# Designing a minibinder for a Duganella phage protein

The target is an HK97 gp10 family phage protein from Duganella.

Target sequence: MAGSFSADLTSFIRHAGGNIDKAHRMAVVLVAQGVVMGSPVDTGRFRGNWQFGKVLPQGVLPTLDTSGAAAIARIAGQTVGIKPGGEVWVVNNLPYAGKLEYGYSQQAPSGMVRVTLANLPAALENYVRGLQ

Starting binder: DEFEIEIVDDDGGVYAIRWVFPEIPRTKAELLEERRRAKRAARRGEGEERTAASIYVAILDLILDFLDNN

The predicted pose of the binder on its target:
Amino acid sequence: MAGSFSADLTSFIRHAGGNIDKAHRMAVVLVAQGVVMGSPVDTGRFRGNWQFGKVLPQGVLPTLDTSGAAAIARIAGQTVGIKPGGEVWVVNNLPYAGKLEYGYSQQAPSGMVRVTLANLPAALENYVRGLQ
Amino acid sequence: DEFEIEIVDDDGGVYAIRWVFPEIPRTKAELLEERRRAKRAARRGEGEERTAASIYVAILDLILDFLDNN
């Protein structure tokens, strides 16, 4: 009885902590997905240059990513094990990133960052609905 | 130790989302209280502040859903 209660409490504490970390990571991954997939595509240079870091990433990547799959997978891998209690960054360091956010390309007339953040509550809610 | 989202545009060509994820209460009762506070902020805020609060509510809802399904 006491051992069973103690084991149940320990499992609950681990689940609560793990669930907070999981929710945090999912939100960051959904942000990455939104900005990558919302980015205009020509060569895939801009779309492929979204980066994640616990310290603001510097520089640009030499990659081209027309589908966005490699960029999203890279960021998803980088978010494994992130913890609350600090800051994280999602960045595009290409010099024309601001122009693209404010509609320079017809592919993203409202940009990708503002749209992603505005849609994020709905994206999280849809994820919750899919967890049956 | 507040949930924050800030869009940073540096004239040097950086366009970034700075995301601050605070220490989150671990009990359901504390999570529900934090959610109530975040909902009030979402109703009373404007612009980016309102957007950040709305995102925080959605994250807290996801955490609560995980707890209810485990």

All structures and binding outcomes here are computed predictions, with no laboratory measurements behind them.

## The second helix and the strand edge

Q: Could the binder swaps P22K+I59K cost predicted grip on the target?

A: Yes, the modelled grip loosens sharply. In the starting design, our first parent, loop residue P22 grazes target P84 and G85, while I59 in the second helix rests on target A27. The mutant has no reliable pose. Burying a charge at 59 could be responsible, as could losing proline's rigidity.

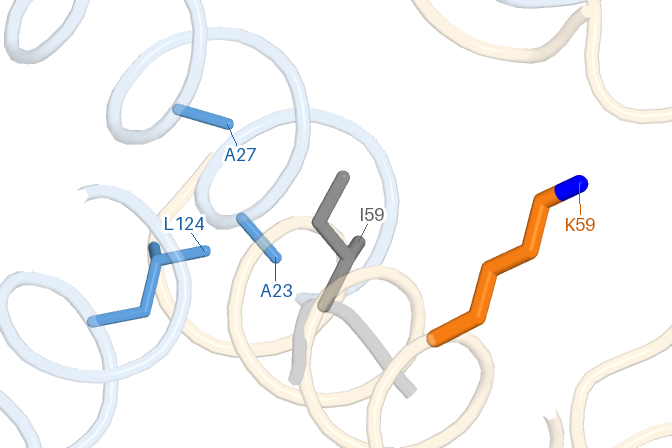
I59K overlaid on the parent's pose near target A23, A27 and L124, with the old side chain gray, the new orange and target residues blue. Each close-up shows one of several predicted models, with close polar atoms joined by dashes; only those that persist from model to model count as bonds in the text.

Q: Is D68N tolerated without loss of predicted affinity?

A: Yes, predicted affinity is about unchanged. Neither side chain at this helix position keeps steady contact with the target, so the charge seems dispensable. The parent stays.

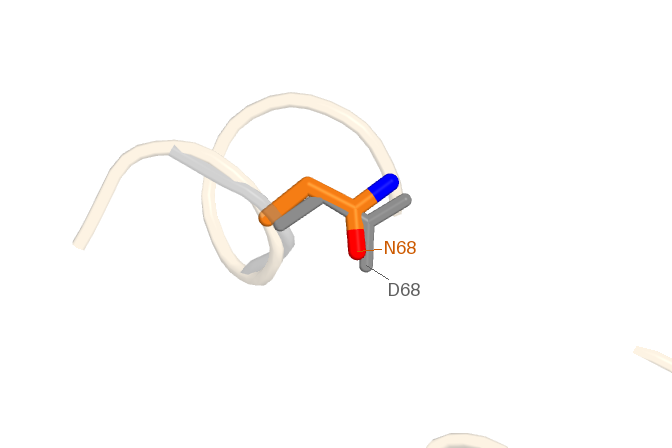
D68N, with no target residue near enough to draw.

Q: What would you expect from A16R+R26H?

A: Expect weaker binding. On the second strand, R16 keeps alanine's contacts with target W89 and V91 and adds L56. In a loop, H26 settles against target I20, which arginine only brushed. The added contacts do not explain the decline.

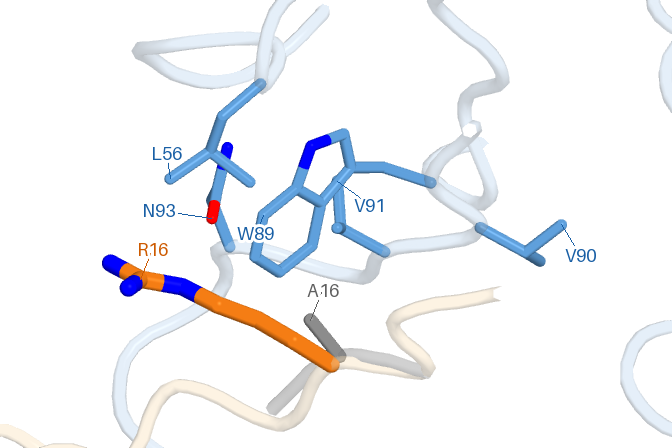
A16R beside target L56, W89, V90, V91 and N93.

Q: In the model, does Y15P+N70S tighten or loosen the complex?

A: It tightens the modelled complex, and this mutant becomes the parent. P15 keeps tyrosine's contacts with target E101 and V113 and adds A97, but loses Y102 and a backbone hydrogen bond to N92. At the binder's tip, S70 drops asparagine's contact with target H15. Proline may brace the loop entering the second strand, though either swap could contribute.

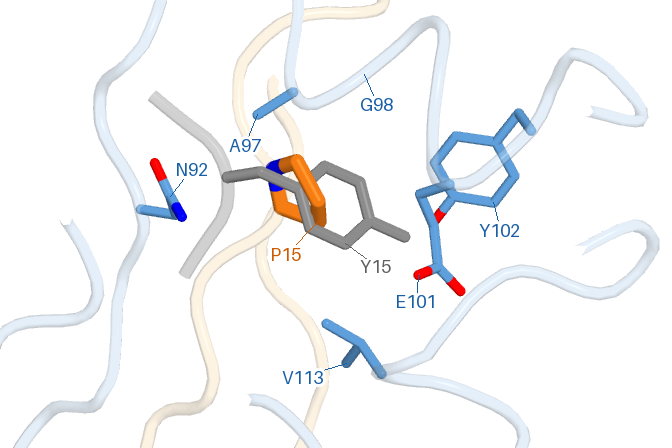
Y15P near target N92, A97, G98, E101, Y102 and V113.

## The loop after the strands and the helical face

Q: Could D1E+F21W cost predicted grip?

A: No, the modelled grip holds about steady, and the parent stays. E1 reaches target G85, which aspartate only skimmed. W21 keeps phenylalanine's contact with target H24 and backbone bond to G85, trades I20 for A23 and P84, and adds a backbone bond to G86. This loop apparently accommodates either ring.

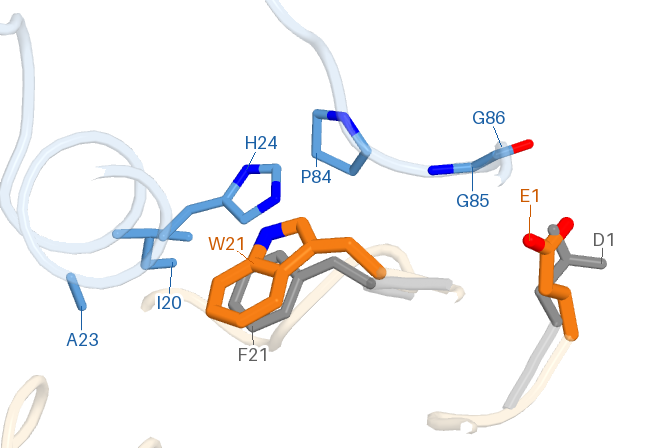
F21W+D1E near target I20, A23, H24, P84, G85 and G86.

Q: Is I63V tolerated in the model?

A: Yes, with predicted affinity much the same, so it is not kept. The shorter helix side chain loses target A23 but retains I20, which may be enough.

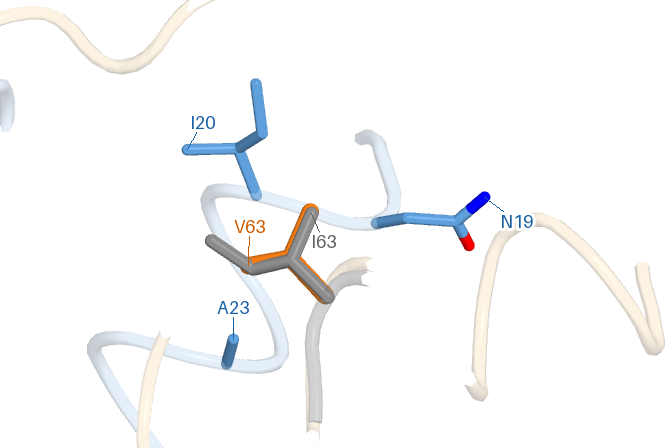
I63V facing target N19, I20 and A23.

Q: What would you expect from S54A+I63L?

A: Expect weaker binding. In the second helix, A54 nearly loses serine's contact with target P121, while L63 adds target N19 to I20 and A23. Leucine's branching may fit less well than that of isoleucine or valine, but S54A could equally be responsible.

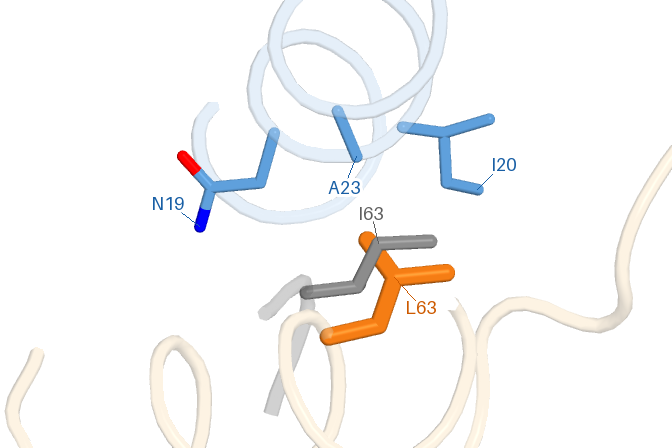
I63L beside target N19, I20 and A23.

Q: Does L62V tighten or loosen the modelled complex?

A: Neither appreciably, so the parent stands. Valine keeps target A23, M26 and V128 and exchanges Y127 for L124. This nonpolar patch between target helices seems to accept either size.

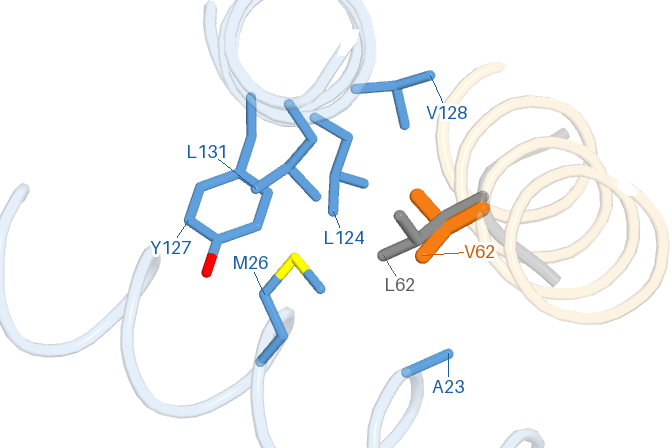
L62V among target A23, M26, L124, Y127, V128 and L131.

## The second strand and its flanking loops

Q: Could I17F+A58M cost predicted grip?

A: Yes, the modelled grip loosens greatly. F17 keeps the backbone bond to target V90 and contacts with V113 and L117, while reaching V31, V35 and T116. M58 keeps target P121 but trades L124 for E125. Farther along the helix, binder L62, D65 and F66 each lose a contact, suggesting that added bulk at one or both sites wedges the partners apart.

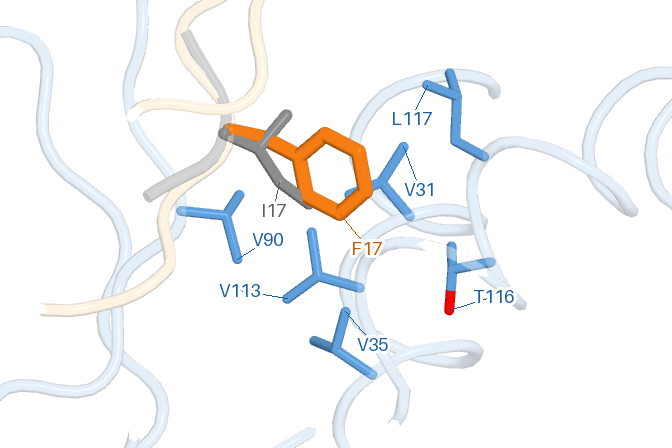
I17F among target V31, V35, V90, V113, T116 and L117.

Q: Is P22M+P25L tolerated without loss of predicted affinity?

A: No, predicted affinity falls steeply, and the model cannot place the binder reliably. P22 only brushes target P84 and G85, and P25 target I20, so these prolines probably serve to shape the loop. Both mutants lacking P22 fare very poorly, though each carries another swap.

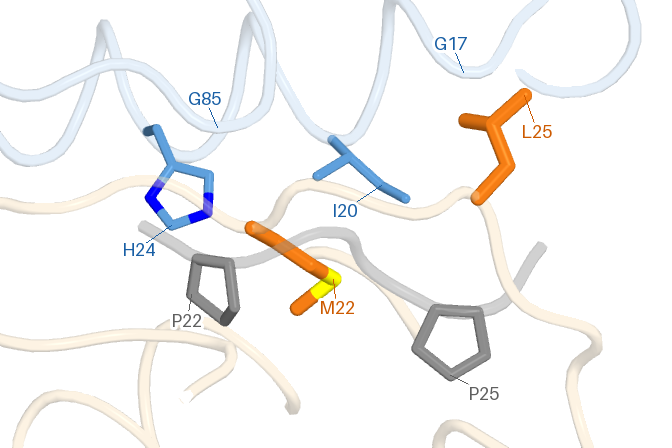
P22M+P25L near target G17, I20, H24 and G85.

Q: What would you expect from P15Y+L67D?

A: Expect weaker binding. Y15 regains the backbone bond to target N92 but loses A97, and binder I17 slips off target L117. D67, like leucine, hardly reaches target N19. This fits a preference for proline at 15, although the new charge could also matter.

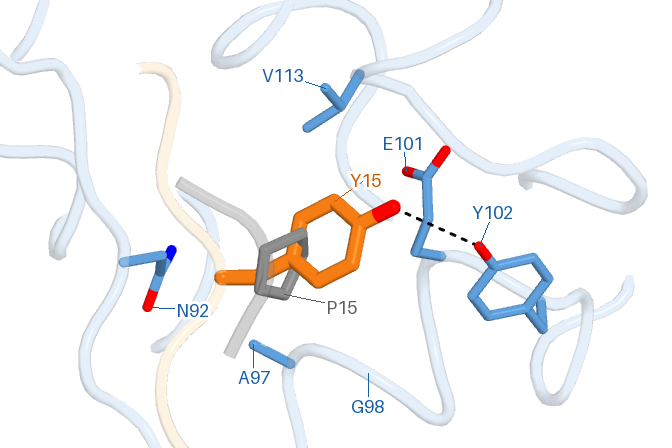
P15Y near target N92, A97, G98, E101, Y102 and V113.

Q: In the model, does W19M tighten or loosen the complex?

A: It tightens the modelled complex and is carried into the parent. On the second strand, methionine keeps target A27, V28 and the backbone bond to V88, while giving up tryptophan's packing against H24, V31 and V88. Binder F66 gains target Y127. A slimmer, flexible side chain may let the binder seat more comfortably.

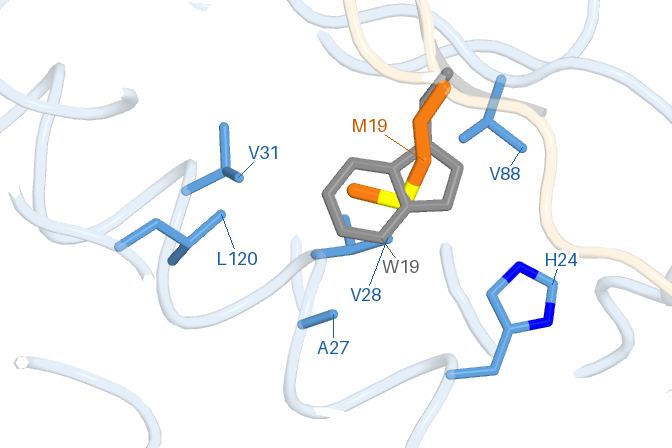
W19M among target H24, A27, V28, V31, V88 and L120.

## Helix ends, strand and loop contacts

Q: Could T51I cost predicted grip?

A: No, the modelled grip is about as before. Both side chains, early in the second helix, lean on target L117, so extra hydrophobicity apparently adds little. T51 stays.

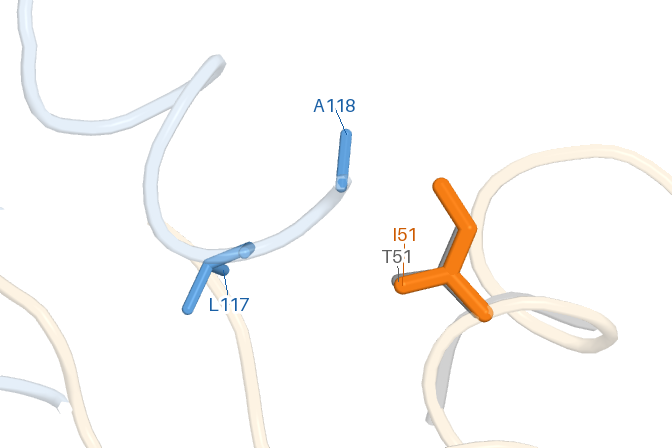
T51I beside target L117 and A118.

Q: Is M19W+L67E tolerated in the model?

A: No, predicted affinity drops. W19 regains packing against target V31 and V88, and E67 hydrogen-bonds to target N19, which leucine scarcely reached. Undoing the helpful methionine swap plausibly explains the loss, though an acid at 67 is not tested alone.

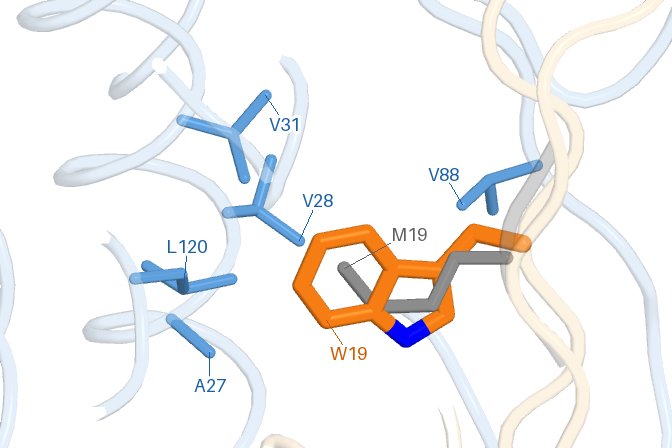
M19W among target A27, V28, V31, V88 and L120.

Q: What would you expect from E23K?

A: Expect roughly unchanged binding, so E23 stays. Both loop side chains lie against target P84, which has no charge to distinguish them. Contacts shuffle around binder M19, F21, A58 and F66 with little net effect.

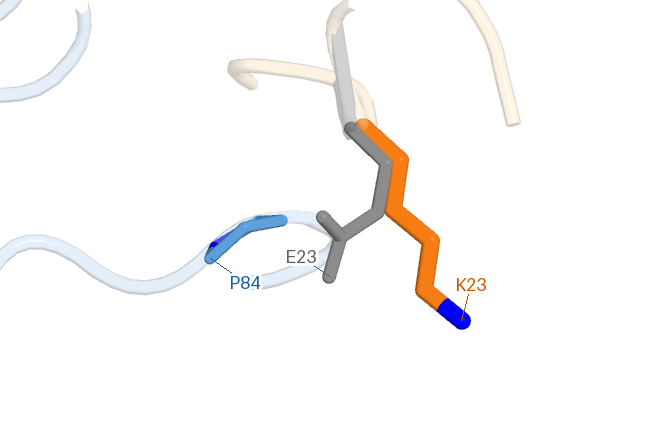
E23K beside target P84.

Q: Does G13N tighten or loosen the modelled complex?

A: Neither, and the parent is retained. N13 forms a backbone hydrogen bond to target G98, which glycine only skirted. Such a loop bond may merely replace one with water.

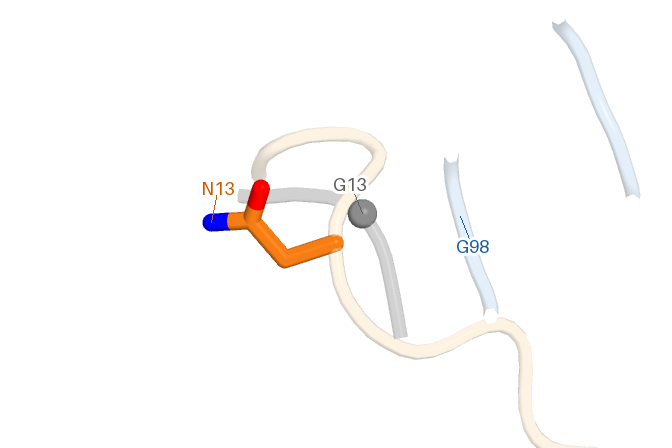
G13N beside target G98.

Q: Could K39A+I55T cost predicted grip?

A: No, the modelled grip is much the same, and neither swap is kept. Position 39, in the first helix, has no lasting target contact in either form. T55 keeps target L120 but loses P121. Threonine's similar branching may preserve enough of isoleucine's fit.

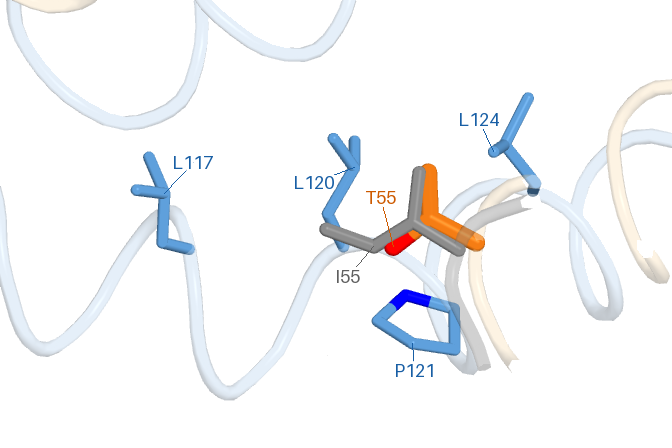
I55T near target L117, L120, P121 and L124.

Q: Is I63L+F66M tolerated without loss of predicted affinity?

A: No, predicted affinity is lost. L63 again adds target N19. M66 keeps target N19, K22 and A23 but loses Y127 and L131, suggesting that the ring helps bridge these helices. However, both I63L mutants decline, so leucine is also a suspect.

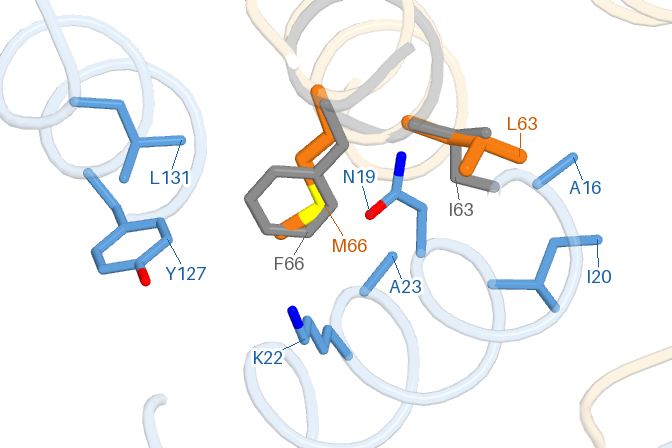
F66M+I63L among target A16, N19, I20, K22, A23, Y127 and L131.

## What this target wants

The best design carries Y15P+W19M+N70S and is predicted to bind far better than the start.

Final binder: DEFEIEIVDDDGGVPAIRMVFPEIPRTKAELLEERRRAKRAARRGEGEERTAASIYVAILDLILDFLDNS

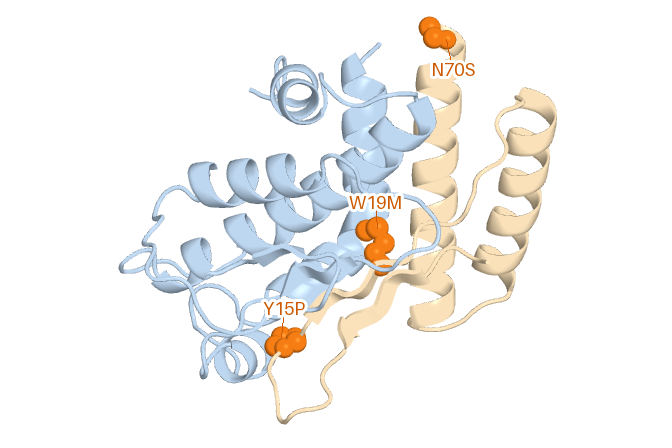
The final complex, with the target pale blue, the binder pale orange and side chains changed from the start as orange spheres.

The predictions favor a strand paired with the target's, through backbone bonds from binder 17 to target V90 and binder 19 to target V88, alongside a salt bridge from binder R18 to target E87. They prefer flexible methionine to tryptophan at 19, and probably proline at 15. Binder I5, I7 and I17 supply aliphatic cover for target V113 and L117, while either F or W at 21 suits target H24.

On the second helix, they favor a nonpolar face against target I20, A23, A27 and the stretch from L120 to L131: small A58, I59, L or V at 62, I or V at 63, and aromatic F66. Binder positions 13, 23, 51, 55 and 68 allow some freedom.

The predictions argue against removing P22 or P25, enlarging 16, 17 or 58, placing charge at 59 or an acid at 67, and using leucine at 63, though these warnings all come from paired swaps. Extra contacts alone do not reliably improve predicted binding.